Substitutions in a minibinder against a bacterial glyoxalase superfamily protein

The chemical problem at this site was how to cover a surface where aromatic rings lay among histidines and acidic side chains, partly on strands and partly in loops. The target was a bacterial protein of the glyoxalase/bleomycin resistance protein/dioxygenase superfamily, and the 94-residue minibinder faced it with helices 1 and 3.

Target sequence: MDEEVIPILHVADAAAAVAWYRRLGFGKEWEHRFEPGLPAFVEIARGRVRLFLSEHSGDARPDTLIYLRVRDVDAIAAEFAVPVEEAPWAREVELRDPDGNRLRIGTPVA

Starting binder sequence: NRHRLLTRAERERLIGLFRRLVAEMREIAREIRGSDYPEFFGPRHRRELREAEESLRELERRGVSRAEYDEPFDVAFGAYIRFVMILHEVRKRQ

Predicted starting complex, target first:
Amino acid sequence: MDEEVIPILHVADAAAAVAWYRRLGFGKEWEHRFEPGLPAFVEIARGRVRLFLSEHSGDARPDTLIYLRVRDVDAIAAEFAVPVEEAPWAREVELRDPDGNRLRIGTPVA
Amino acid sequence: NRHRLLTRAERERLIGLFRRLVAEMREIAREIRGSDYPEFFGPRHRRELREAEESLRELERRGVSRAEYDEPFDVAFGAYIRFVMILHEVRKRQ
Repeated sequence: MDEEVIPILHVADAAAAVAWYRRLGFGKEWEHRFEPGLPAFVEIARGRVRLFLSEHSGDARPDTLIYLRVRDVDAIAAEFAVPVEEAPWAREVELRDPDGNRLRIGTPVA
Repeated sequence: NRHRLLTRAERERLIGLFRRLVAEMREIAREIRGSDYPEFFGPRHRRELREAEESLRELERRGVSRAEYDEPFDVAFGAYIRFVMILHEVRKRQ
């Protein structure tokens, strides 16, 4: 098994965040909420890319930036109706999730 | 005022919540330790559970303020999240 990095992103509302990340191609793998009104913790995945979403403020800091290397950034740009920036190394977009986490997303140029 | 003593009713509710958290941590620990991957529950996790149990016992001994409750609860809740992460990894492998 290859080693992995799984970012933990702070979110205020896990259900809303899961819905937003679904537009980016992530599906919910599992969710834990100890009791109503207490913070939830969720794993989402897009292929082999996994993220944790945490409502617990002592866990992850807000405003995290991550880079996602994906196969088809143009599909993402179309879904979010944002322009693609072309650089010598990659075609890229930048998105903000509902909680202000920044996703820089690129498809490498061969 | 987070530094005033909790009322009896507030204390009963908040300590009850902490008891339920510790009970769930124990259940998760038992499930991991009874799985095909008991080593995933290691010395750090045993210490975190013990610390949560000790914090609960200390809170049960005397009146406390909200500030005195919140700090150990937040620490225990962080440990609970780590237990949950391990549990799901165990479940994926089985």

All structures and changes in binding were computed, not measured. Each mutant was made from, and compared with, the best design so far, called the reference.

1. Asparagine in place of Leu17 and glutamine in place of Arg91 in the binder: likely a far poorer binder than the reference. Leu17, on helix 1, had rested against target Phe34 and Leu38, while Arg91, on helix 3, had no steady partner. The mutant could not be placed on the target with confidence. Loss of the hydrophobic leucine seemed the likelier cause, though neither substitution was tested alone.

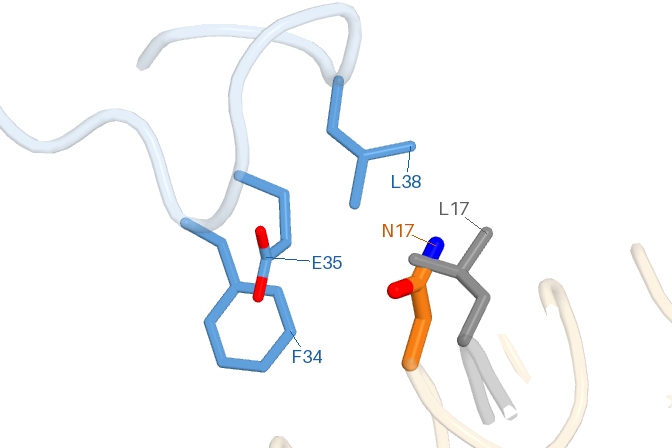
Asparagine (orange) in place of binder Leu17 (gray), with target Phe34, Glu35 and Leu38 in blue. Only one of the repeated predictions is pictured each time, with dashes for its possible hydrogen bonds; the text follows the consensus of the predictions, so the two can differ.

2. The mutant carried tyrosine in place of Phe77; predicted affinity increased relative to the reference. This helix 3 ring kept its contacts with target Pro39 and His56, added Phe34 and Leu38, and hydrogen-bonded to the Pro39 backbone. Binder Phe73 also came against Leu38. The added hydroxyl plausibly anchored the ring to the loop without sacrificing aromatic packing. This mutant became the reference.

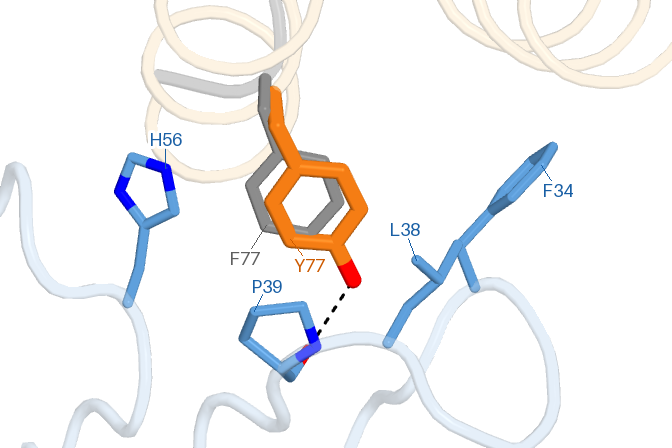
Tyrosine in place of Phe77, with target Phe34, Leu38, Pro39 and His56.

3. With aspartate in place of Gly78 and arginine in place of Tyr80, modelled binding suffered badly. On helix 3, Gly78 had only grazed target His56, whereas Tyr80 had lain against His32 and Phe34 and hydrogen-bonded to His32. No reliable binding arrangement emerged. The lost ring, either new charge, or a combination could have been responsible.

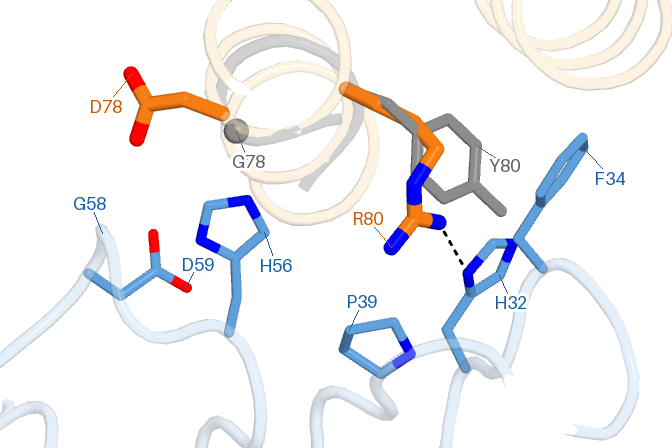
Aspartate in place of Gly78 and arginine in place of Tyr80, with target His32, Phe34, His56 and Asp59.

4. For arginine in place of His88, predicted affinity was higher than that of the reference. Both side chains lay against target Trp30 from helix 3, but arginine also formed a salt bridge with Glu43. Its length and positive charge appeared to suit a ring with an acid beside it. Binder Lys92 no longer sat near the like-charged target Arg50, and binder Ile81 lost contact with His56. Arg88 was carried forward.

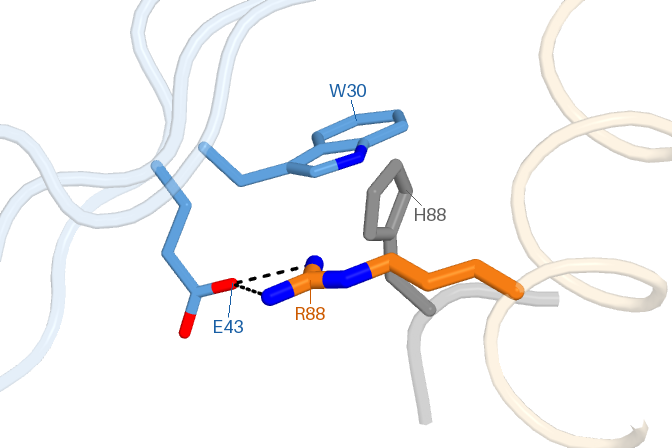
Arginine in place of His88, with target Trp30 and Glu43.

5. Arginine in place of Glu24, with leucine in place of Met85, likely made a better binder than the reference. Position 24, on helix 1, touched target Phe34 before and after. Position 85, on helix 3, kept target Phe41 and exchanged Phe52 for Trp30. The charge reversal may have suited the loop bearing Glu35, or leucine may have fitted the strands better; the effects were not separated. Both substitutions were kept.

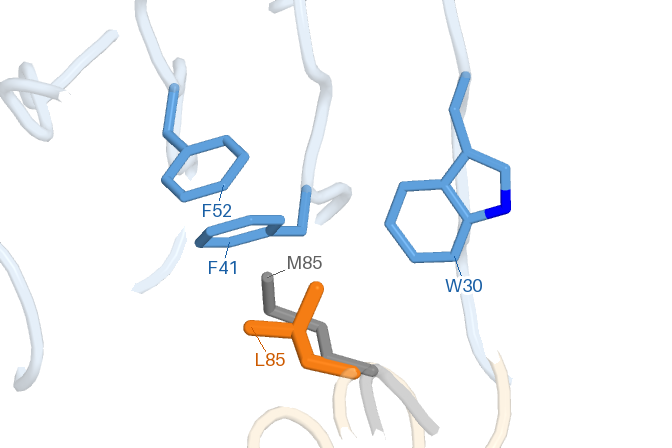
Leucine in place of Met85, with target Trp30, Phe41 and Phe52.

6. The mutant had arginine in place of Lys92; computed affinity roughly matched the reference. This helix 3 lysine had paired with target Glu43 in the starting design, but by now had no steady contact, and arginine made none either. The exchange preserved the charge and apparently mattered little. Lys92 stayed.

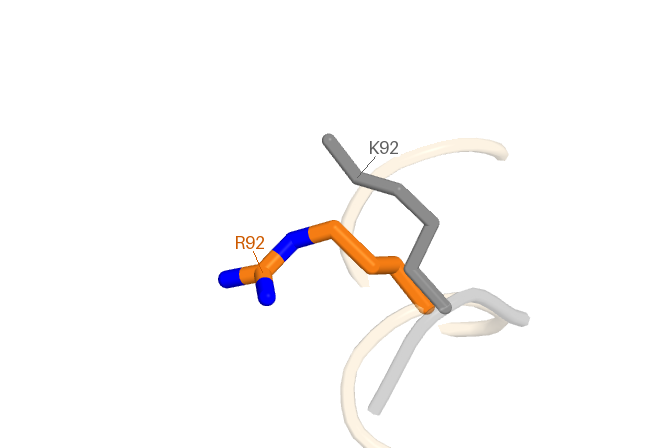
Arginine in place of Lys92, with no target residue close enough to draw.

7. As for valine in place of Arg20, predicted binding suffered. Valine still met target Phe34 from helix 1, but the salt bridge to Glu35 was gone. That charge pair probably contributed something a short, nonpolar side chain could not supply. Arg20 was retained.

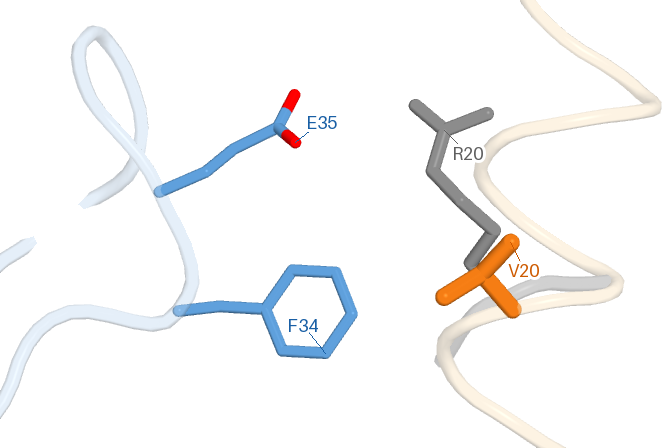
Valine in place of Arg20, with target Phe34 and Glu35.

8. With methionine in place of Ile81, expected affinity was similar to that of the reference. The longer, more flexible side chain on helix 3 kept target Phe41 and also reached His32. The extra contact brought no evident advantage, and the reference was unchanged.

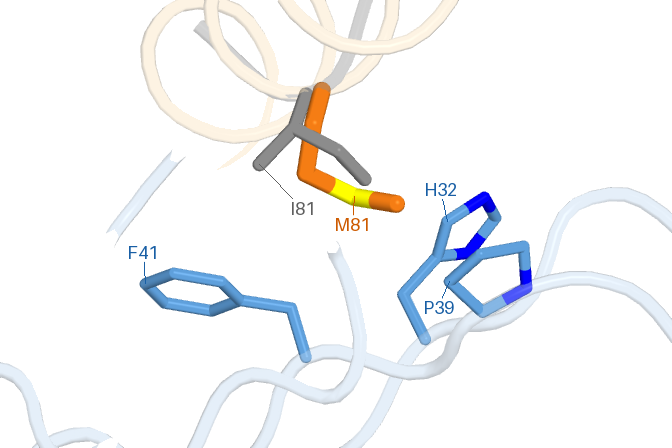
Methionine in place of Ile81, with target His32, Pro39 and Phe41.

9. Leucine in place of Ile81 and methionine in place of Leu85: likely on par with the reference. Leu81 kept target Phe41 and added His56, while Met85 kept Trp30 and Phe41 and added Phe52. This aromatic patch seemed to accept hydrophobic side chains of several shapes. Neither substitution was carried forward.

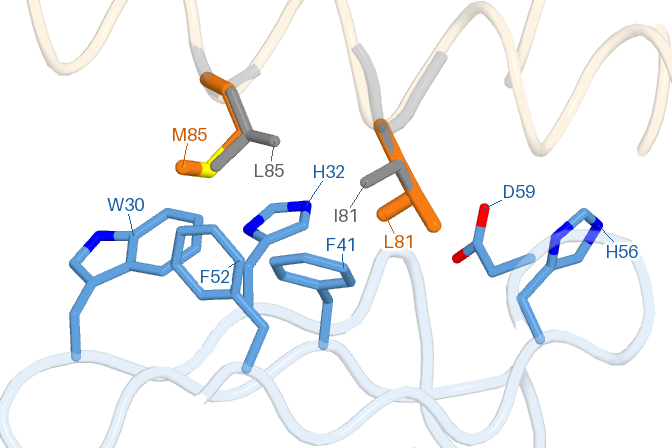
Leucine in place of Ile81 and methionine in place of Leu85, with target Trp30, Phe41, Phe52 and His56.

10. The mutant carried isoleucine in place of Arg88; predicted affinity decreased sharply relative to the reference. Isoleucine still touched target Trp30 but could not pair with Glu43. Binder Val84 also lost Trp30, although Ile81 regained His56. Hydrophobic contact alone appeared insufficient at position 88, and arginine stayed.

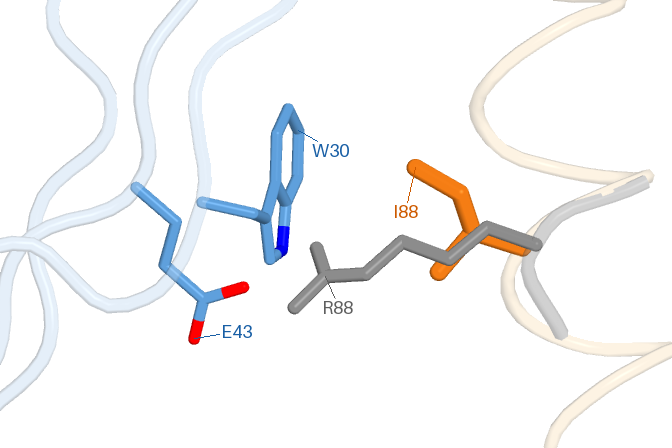
Isoleucine in place of Arg88, with target Trp30 and Glu43.

11. With glutamine in place of Gly78 and leucine in place of Arg88, computed binding suffered greatly. Gln78 settled against target His56 and hydrogen-bonded to the Gly58 backbone. Leu88 kept Trp30 but lost the Glu43 salt bridge. Binder Val84 again left Trp30, and a backbone hydrogen bond between binder Asp74 and target His56 disappeared. The resemblance to mutant 10 pointed toward position 88, leaving glutamine's own effect unknown.

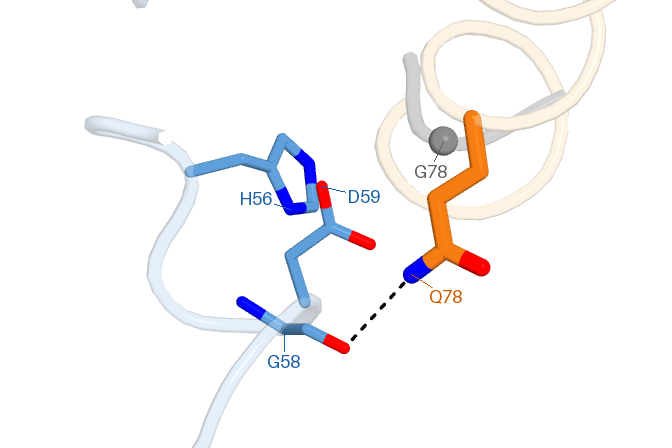
Glutamine in place of Gly78, with target His56, Gly58 and Asp59.

12. For asparagine in place of Leu17 together with threonine in place of Val84, predicted affinity was far lower than that of the reference. Asn17 gave up target Phe34 and Leu38 and only brushed Glu35. Thr84, on helix 3, kept His32 but lost Trp30, while binder Ile81 regained His56. Both substitutions put polar groups where hydrocarbon had met the target, so either could have been costly.

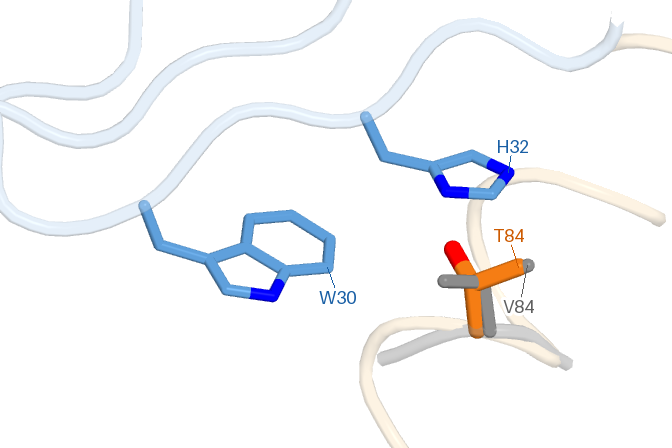
Threonine in place of Val84, with target Trp30 and His32.

13. Serine in place of Tyr77 likely made a far poorer binder than the reference. Tyrosine had nestled among target Phe34, Leu38, Pro39 and His56, with hydrogen bonds to the backbones of Phe34 and Pro39. Serine offered only a hydrogen bond to His56, and binder Asp74 lost its backbone hydrogen bond with that histidine. The hydroxyl apparently needed the ring both to reach the loop and to fill the space.

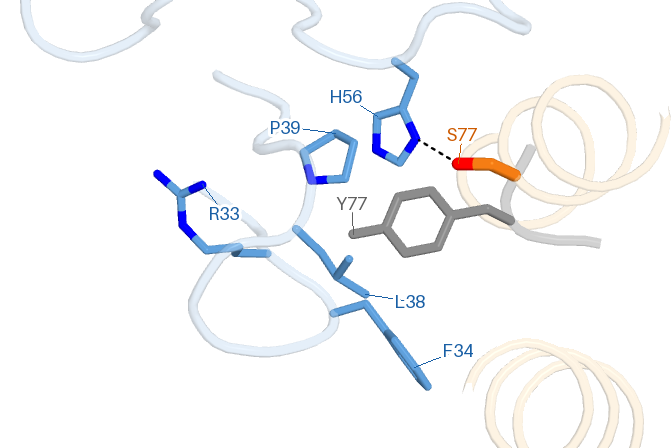
Serine in place of Tyr77, with target Phe34, Leu38, Pro39 and His56.

14. The mutant had serine in place of Val84; modelled affinity decreased relative to the reference. Serine kept target His32 but not Trp30. Elsewhere in the binder, Tyr80 lost its packing and hydrogen bond with His32, and Arg88 lost its salt bridge, though Ile81 regained His56. Valine's nonpolar bulk may therefore have helped to seat its neighbours.

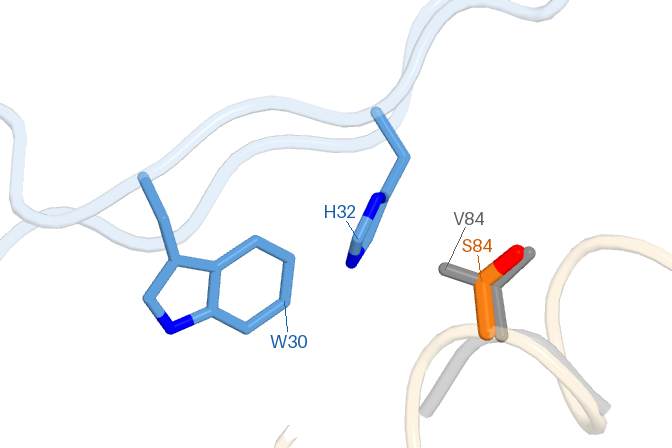
Serine in place of Val84, with target Trp30 and His32.

15. In the case of valine in place of Leu17, predicted binding was essentially unaffected. The shorter side chain only skimmed target Phe34, Glu35 and Leu38, so the contacts did not explain the tolerance. Leucine's close packing was perhaps dispensable if the residue remained aliphatic. The reference kept Leu17.

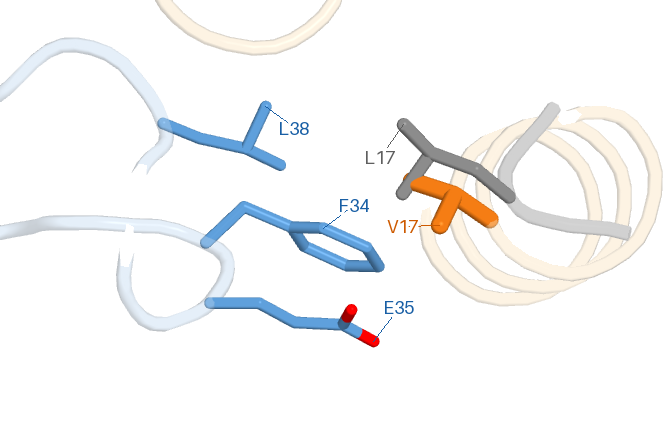
Valine in place of Leu17, with target Phe34, Glu35 and Leu38.

16. With tryptophan in place of Leu17, expected affinity was far lower than that of the reference. Tryptophan kept target Leu38 and hydrogen-bonded to Glu35, but lost Phe34. Since valine had been tolerated with little Phe34 contact, a poor fit of the bulky indole against the loop seemed the better explanation.

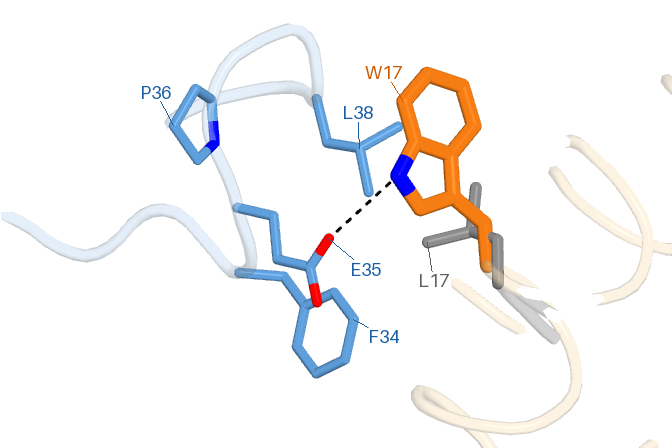
Tryptophan in place of Leu17, with target Phe34, Glu35, Pro36 and Leu38.

The best design overall was mutant 5, with arginine in place of Glu24, tyrosine in place of Phe77, leucine in place of Met85 and arginine in place of His88. It was predicted to bind far better than the starting design, through a confidently modelled interface.

Final binder sequence: NRHRLLTRAERERLIGLFRRLVARMREIAREIRGSDYPEFFGPRHRRELREAEESLRELERRGVSRAEYDEPFDVAYGAYIRFVLILREVRKRQ

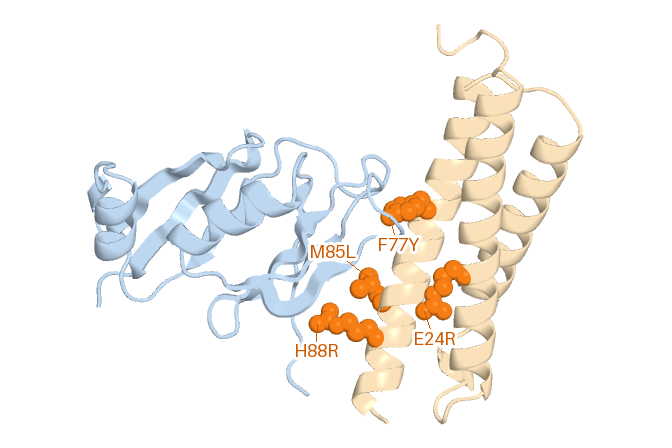
The final complex, with the target pale blue, the binder pale orange and side chains that differ from the start as orange spheres.

Along the target's loops, the predictions favored a binder that surrounded Phe34. Helix 1 supplied Leu17, Leu21, Arg24 and Arg20, the last also pairing with target Glu35. Helix 3 supplied Tyr77, which combined ring packing with hydrogen bonds to the loop backbone, and Tyr80, which spanned target His32 and Phe34. Over the strands, they favored valine at 84, aliphatic side chains or methionine at 81 and 85 against target Phe41, and arginine at 88 to engage both Trp30 and Glu43.

Position 17 accepted leucine or valine, and position 92 lysine or arginine. The predictions disfavored tryptophan at 17, serine at 77 or 84, and aliphatic replacements for the salt-bridging arginines at 20 and 88. Asparagine at 17, aspartate at 78, arginine at 80 and threonine at 84 also warranted caution, although each had appeared only alongside another substitution.